Side-chain requirements for a minibinder against a predicted bacterial transcriptional regulator

The site on this target, a bacterial protein predicted to regulate transcription, posed a mixed chemical problem. Its tyrosine and tryptophan rings lay among charged side chains and beside a glycine-rich loop, so a binder had to cover nonpolar surface while accommodating polar groups.

Target sequence: MDLKTPSDLLRGHTDTIVLSILIKGDSYGYKIHKAIMEKAENQFELKEATLYSSYRRLEQGGYITAYWGDESQGGRRKYYRITGKGKELYRQNKEDWEFSQRILNKLLEGE

Starting binder sequence: SMSLEELLREAAEEIKKHPPELSQAALEEAMKKFAKEAGLSVDEAMDIFLEWAEENNVDLFAQ

In silico complex, binder last:
């Protein structure tokens, strides 16, 4: 018997959460992870592997692009940039979420 | 001679040796090595590794 947690529900929105960060500016994996933790006030964690899977999925779908940045530290950071296609996915996913919230609110009210 | 589980944990430990800001580059290098050792493509290795890390709640960033 498996137990479900609130984190399992939020994991289903990983791509939308990543896009919400990148719509504000280009970023890289560790910085995206920190931004999510800060916005969630450390009450919710998306694991690093979950985020790397999201980056791969979004890049393969053309929703973000990647480029290598700064070489000054003896290595390079992989930056992600949201595309127009990614902005549309974000908008659609937010609309779908808002619709889902409205329907569930009606169904769970017992009316 | 190493089991798949041992190879996966070795890759995770190798990635954690790097500064978190460079973890994507470390991940990519570790997956090239894992793929070679396991006889997989890099894409297959990455899929297997990330799924395993998710299922096992493996931390990949240095502390």
């Amino acid at each position: 018997m498996d137990l479900k947690t609130p984190s399992d529900l939020l994991r289903g929105h990983t791509d939308t959460i990543v896009l919400s960060i990148l719509i504000k500016g280009d970023s890289y994996g560790y910085k995206i992870h920190k931004a999510i933790m800060e916005k969630a006030e450390n009450q919710f964690e998306l694991k690093e592997a979950t985020l790397y899977s999201s980056y791969r999925r979004l890049e393969q779908g053309g929703y973000i692009t990647a480029y290598w940045g700064d070489e000054s530290q003896g290595g390079r950071r992989k930056y992600y940039r949201i595309t127009g296609k990614g902005k549309e996915l974000y908008r659609q996913n937010k609309e779908d979420w808002e619709f889902s919230q409205r329907i569930l609110n009606k169904l769970l009210e017992g009316e | 001679s190493m089991s798949l589980e041992e190879l996966l944990r070795e890759a995770a430990e190798e990635i954690k040796k790097h500064p978190p800001e460079l973890s994507q580059a470390a991940l990519e290098e570790a997956m090239k090595k894992f793929a070679k050792e396991a006889g997989l493509s890099v894409d297959e290795a990455m899929d297997i590794f990330l799924e395993w890390a998710e299922e096992n709640n493996v931390d990949l960033f240095a502390q």

The 63-residue binder met the site with its second and third helices and two loop segments. Each candidate was made from, and compared with, the best design so far, termed the reference. All structures and outcomes were computed, and none was confirmed by experiment.

(1) With tyrosine in place of the binder's Phe61, predicted affinity came out far behind that of the starting design. The phenylalanine had lain in a loop against target Tyr30, His33, Glu48 and Tyr52. The added hydroxyl may have been hard to accommodate there, but the variant could not be placed reliably enough to tell.

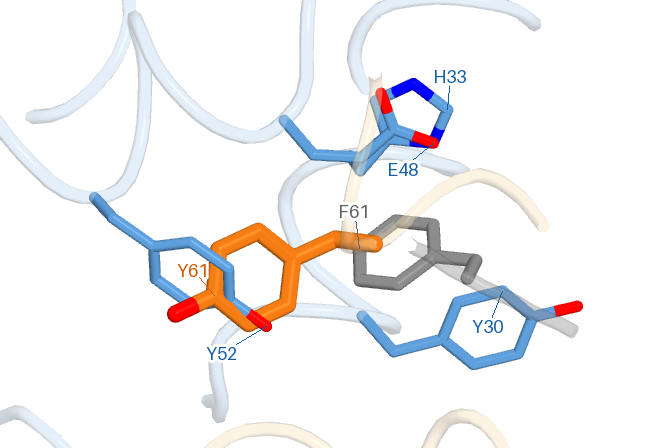
Tyrosine (orange) in place of binder Phe61 (gray), overlaid on the reference pose, with target Tyr30, His33, Glu48 and Tyr52 in blue. Each close-up shows one of several predicted models, with close polar atoms joined by dashes; the text counts only contacts that most of the models share.

(2) With methionine in place of Glu21 and phenylalanine in place of Asn57, predicted binding suffered greatly. Binder Glu21 had rested on target Tyr28 and Tyr30, whereas Asn57 had only grazed target Lys47. Making both loop positions hydrophobic left no dependable pose, and the two effects could not be separated.

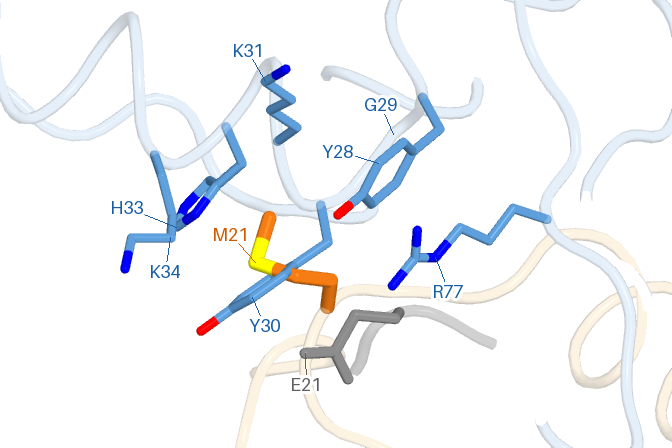
Methionine in place of binder Glu21, overlaid on the reference pose near target Tyr28, Tyr30 and Arg77.

(3) Isoleucine in place of Glu54 seemed to hurt modelled binding. This glutamate, on the binder's third helix, had both touched and hydrogen-bonded to target Thr50. An isoleucine side chain cannot form that bond, which may explain why the variant's position was uncertain.

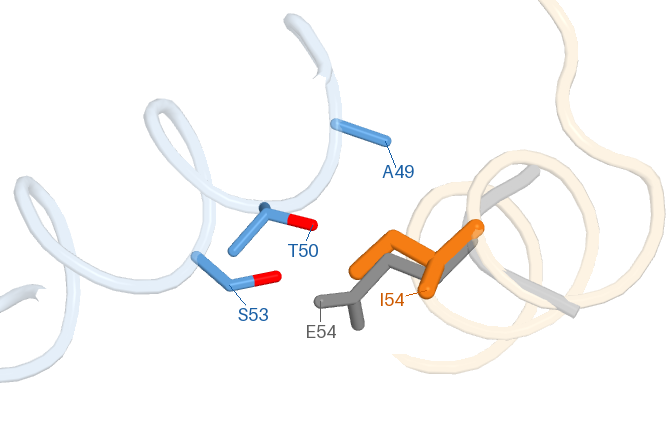
Isoleucine in place of binder Glu54, overlaid on the reference pose near target Ala49, Thr50 and Ser53.

(4) The candidate with serine in place of Asp59 came out ahead in predicted affinity and became the reference. The loop aspartate had formed a salt bridge with target Lys47 but also lay near the like charge of Glu48, which serine merely brushed. Elsewhere, binder Gln24 gained a hydrogen bond to target Tyr80, binder Glu54 gained a salt bridge to target Arg11, and binder Leu60 exchanged packing against target Glu48 for a backbone hydrogen bond. Relief of repulsion and these adjustments plausibly outweighed the lost ion pair.

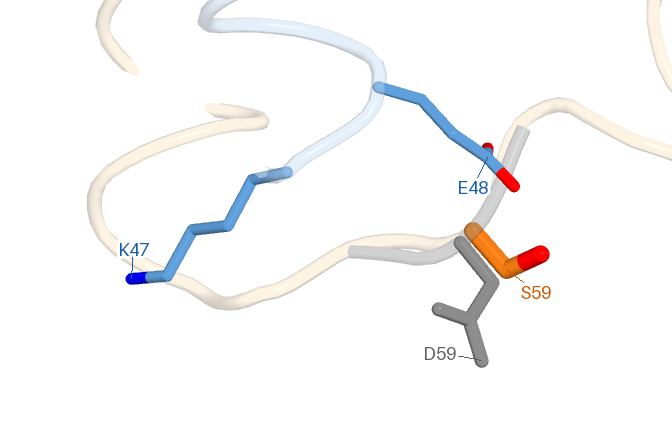
Serine in place of binder Asp59, with target Lys47 and Glu48.

(5) With valine in place of Leu27 and arginine in place of Glu54, computed binding fell sharply. Binder Leu27 had leaned on target Tyr52, while Glu54 had engaged target Arg11, Thr50 and, through a backbone hydrogen bond, Lys47. No reliable pose emerged. Valine's shorter reach or a positive charge facing Arg11 could each have been responsible.

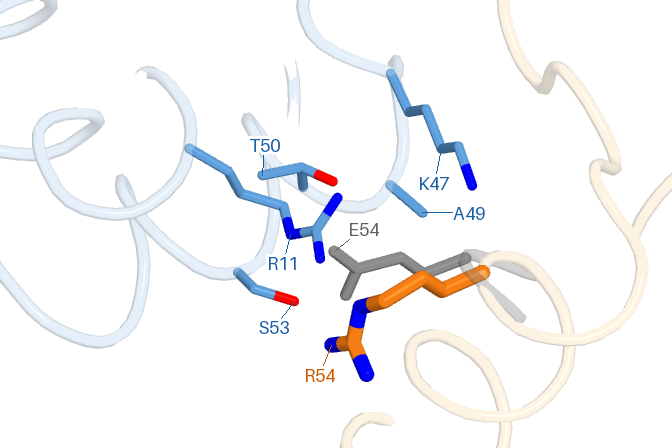
Arginine in place of binder Glu54, overlaid on the reference pose near target Arg11, Lys47 and Thr50.

(6) Phenylalanine in place of Ser59, together with tyrosine in place of Phe61, appeared to hurt predicted binding severely. Both binder positions had bordered target Glu48, with which Phe61 now shared a backbone hydrogen bond, and the variant's placement was doubtful. Because the tyrosine had already been unfavorable alone, the loss could not be assigned to bulk at position 59.

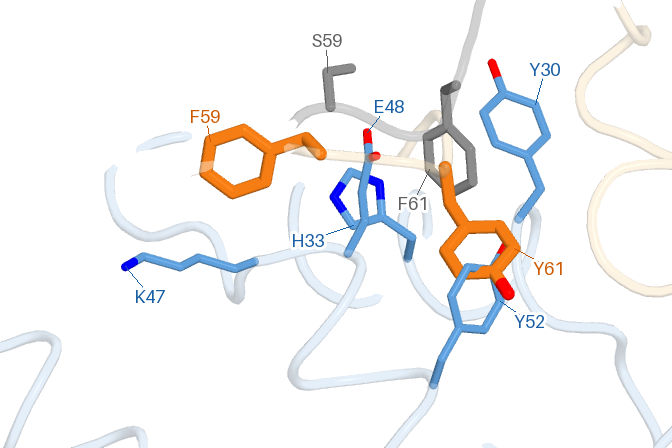
Phenylalanine in place of binder Ser59 and tyrosine in place of Phe61, overlaid on the reference pose near target Tyr30, His33, Lys47, Glu48 and Tyr52.

(7) Isoleucine in place of Glu54, now on the Ser59 background, left expected affinity far behind the reference. The mutation removed the carboxylate that had paired with target Arg11 and bonded to Thr50, and no convincing pose remained. The penalty exceeded that in candidate 3, perhaps because there was now also a salt bridge to lose.

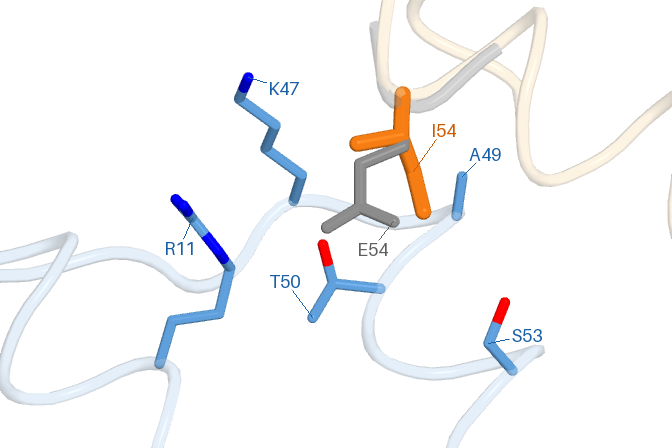
Isoleucine in place of binder Glu54, overlaid on the reference pose beside target Arg11, Lys47 and Thr50.

(8) When tyrosine in place of Phe61 was tried alone on the Ser59 background, modelled binding suffered heavily. The binder shifted, the tyrosine kept no consistent contact with the target, and binder Leu50 came away from target Ala49. In this setting, a single hydroxyl apparently disturbed packing beyond its own site.

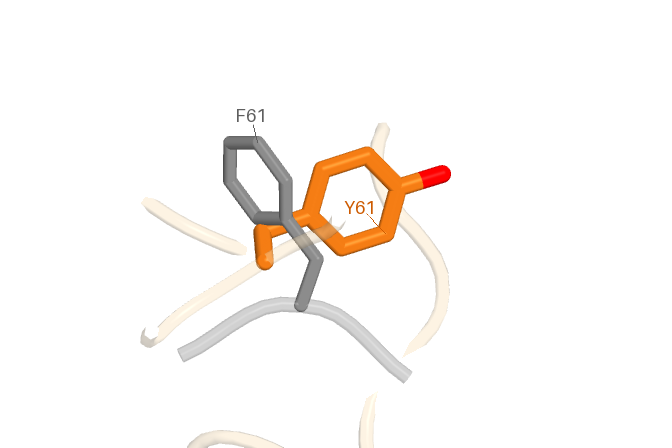
Tyrosine in place of binder Phe61, with the reference binder overlaid on the candidate's pose.

(9) Alanine in place of Ser23 seemed to help predicted binding and was carried forward. The serine, on the binder's second helix, had hydrogen-bonded to target Tyr52, which alanine scarcely reached, while binder Leu50 gained contact with target Ser53. Alanine favors helices and has no hydroxyl to strip of water, advantages that may have been worth more than the bond.

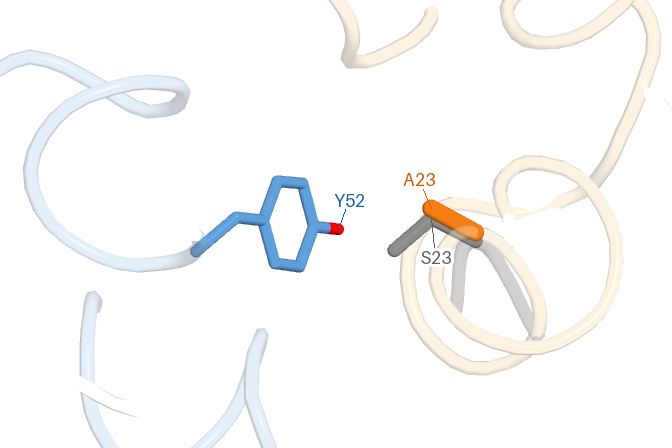
Alanine in place of binder Ser23, with target Tyr52.

(10) Set against the reference carrying Ala23, the variant with isoleucine in place of Glu54 came out far behind in computed affinity. The glutamate had retained its links to target Arg11, Lys47 and Thr50, and without it the pose was again unresolved. This polar patch appeared poorly suited to a branched hydrocarbon.

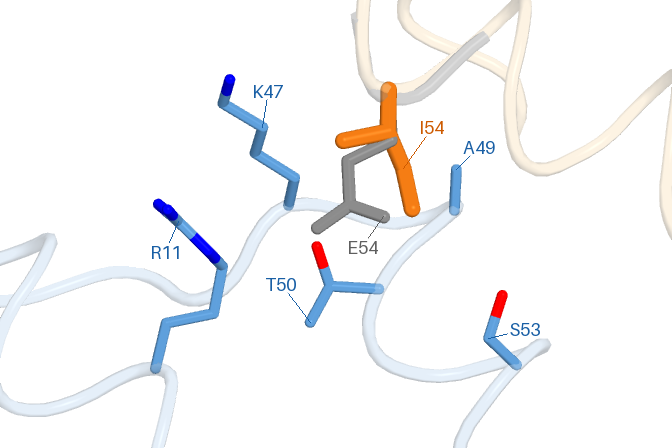
Isoleucine in place of binder Glu54, overlaid on the reference pose with target Arg11, Lys47, Thr50 and Ser53.

(11) With glutamate in place of Asp47, predicted binding was essentially unaffected, and the aspartate was kept. Its salt bridge from the third helix to target Arg56 gave way to a glancing contact. Binder Asp43 also paired with that arginine, which may have made the loss tolerable.

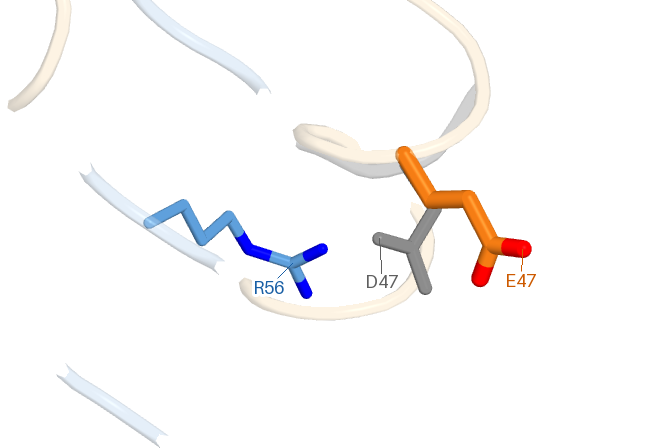
Glutamate in place of binder Asp47, with target Arg56.

(12) Phenylalanine in place of Leu22, combined with tyrosine in place of Phe61, seemed to help modelled binding, and both entered the reference. Leucine had covered Gly75 and Arg76 in the target loop, and the broader ring extended this to Gly74 and Arg77, while binder Glu21 gained a salt bridge to Arg77. Binder Tyr61 kept its predecessor's packing partners and hydrogen-bonded to target Tyr52, although backbone hydrogen bonds from binder positions 61 and 54 to target Glu48 and Lys47, respectively, were lost. A ring lying along exposed glycine backbone may have steadied a pose that accommodated the hydroxyl, but Phe22 was never tested alone, so the gain belonged to the pair.

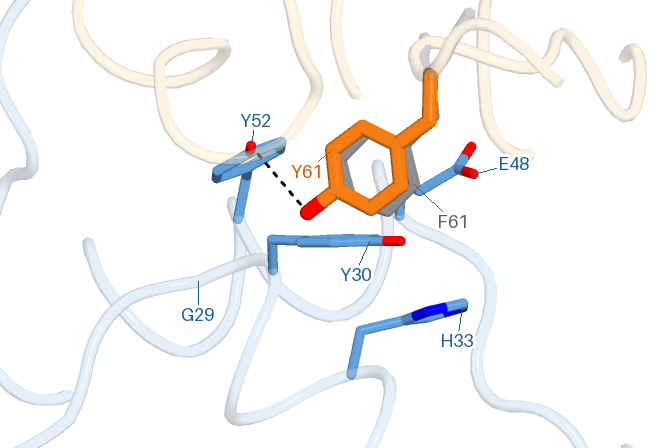
Tyrosine in place of binder Phe61, with target Gly29, Tyr30, His33, Glu48 and Tyr52.

(13) With phenylalanine in place of Leu27, expected affinity came out about even, and leucine stayed. Either side chain lay against target Tyr52. Binder Tyr61 lost its hydrogen bond to that residue as binder Glu54 recovered its backbone bond to target Lys47, changes that may have offset each other.

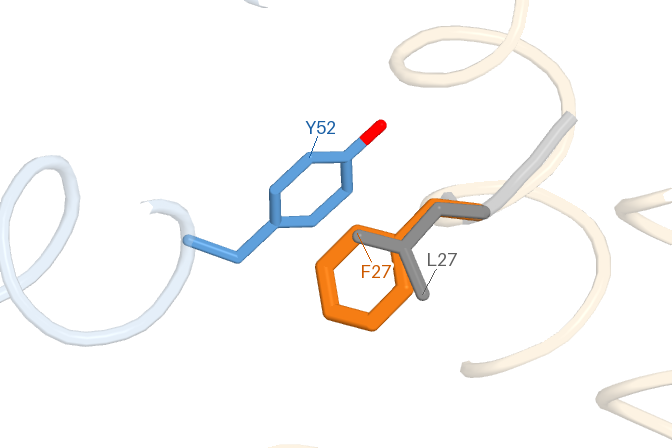
Phenylalanine in place of binder Leu27, with target Tyr52.

(14) With glutamate in place of Asn57, computed binding was little changed, and the reference stood. The asparagine had only skimmed target Lys47, and glutamate found no lasting partner. A complementary charge at this peripheral loop position was apparently not enough to form a salt bridge.

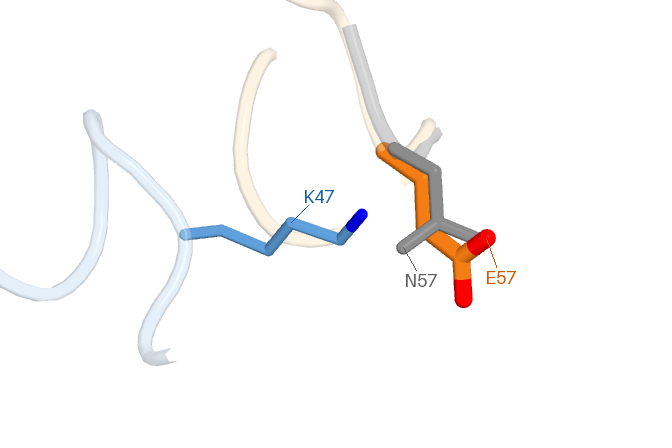
Glutamate in place of binder Asn57, with target Lys47.

(15) Methionine in place of Glu21, with arginine in place of Leu50, seemed to hurt predicted binding greatly. Binder Glu21 had contacted target Tyr28 and Arg77, and binder Leu50 had covered target Ala49 and Tyr52. The variant adopted another pose, with methionine disengaged and arginine just reaching target Arg76. Losing the salt bridge to Arg77 or placing a charge on a nonpolar patch could each have contributed.

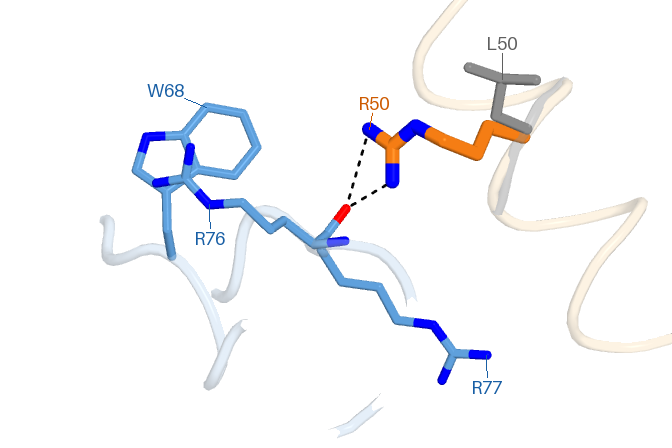
Arginine in place of binder Leu50, with the reference binder overlaid on the candidate's pose near target Trp68, Arg76 and Arg77.

(16) The candidate with tryptophan in place of Pro20 and phenylalanine in place of Leu27 came out far behind in predicted affinity. The new rings still met target Tyr30 and Tyr52, respectively. Binder Tyr61 moved its hydrogen bond from target Tyr52 to His33, and binder Glu54 regained its backbone bond to target Lys47. These contacts did not explain the loss. Since Phe27 alone had been neutral, the likely cause was the replacement of the rigid proline, by itself or in combination.

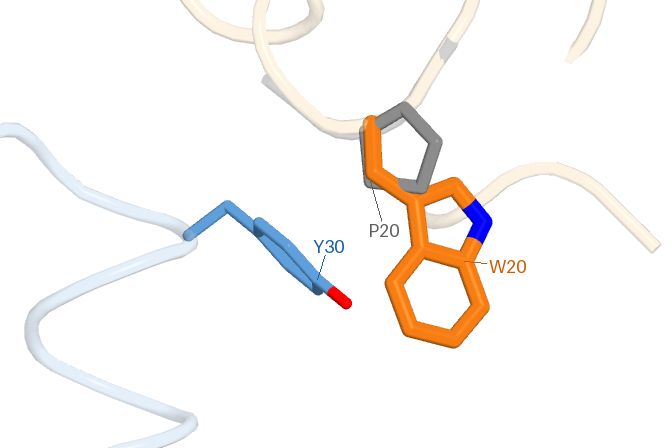
Tryptophan in place of binder Pro20, with target Tyr30.

The best design was candidate 12, which carried Phe22, Ala23, Ser59 and Tyr61. It was predicted to bind far better than the starting design, and its interface was modelled with confidence.

Final binder sequence: SMSLEELLREAAEEIKKHPPEFAQAALEEAMKKFAKEAGLSVDEAMDIFLEWAEENNVSLYAQ

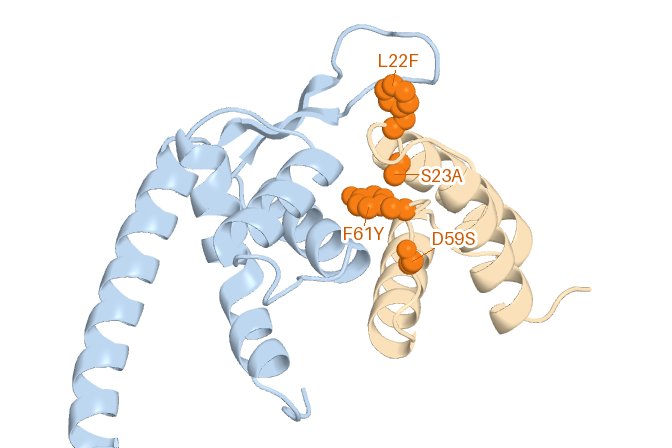
The final complex, with the target in pale blue, the binder in pale orange and the side chains that differ from the start as orange spheres.

The predictions favored a binder that surrounded target Tyr52 with Leu27, Leu50, Leu60 and an aromatic ring at position 61, set Pro20 against target Tyr30, and laid Phe22 along the glycine-rich loop. Tyrosine at position 61 was favored only alongside Phe22, in a design already carrying Ala23. Acidic binder residues answered the target's positive charges, most clearly Glu54 at Arg11, but also Glu21 at Arg77, Glu28 at Lys78, and Asp43 and Asp47 at Arg56. Small, uncharged residues suited two further binder positions, alanine at 23 and serine at 59. The predictions argued against isoleucine at 54 and aspartate beside target Glu48 and, less certainly because the mutations came in pairs, against tryptophan at 20, methionine at 21 and arginine at 50 or 54.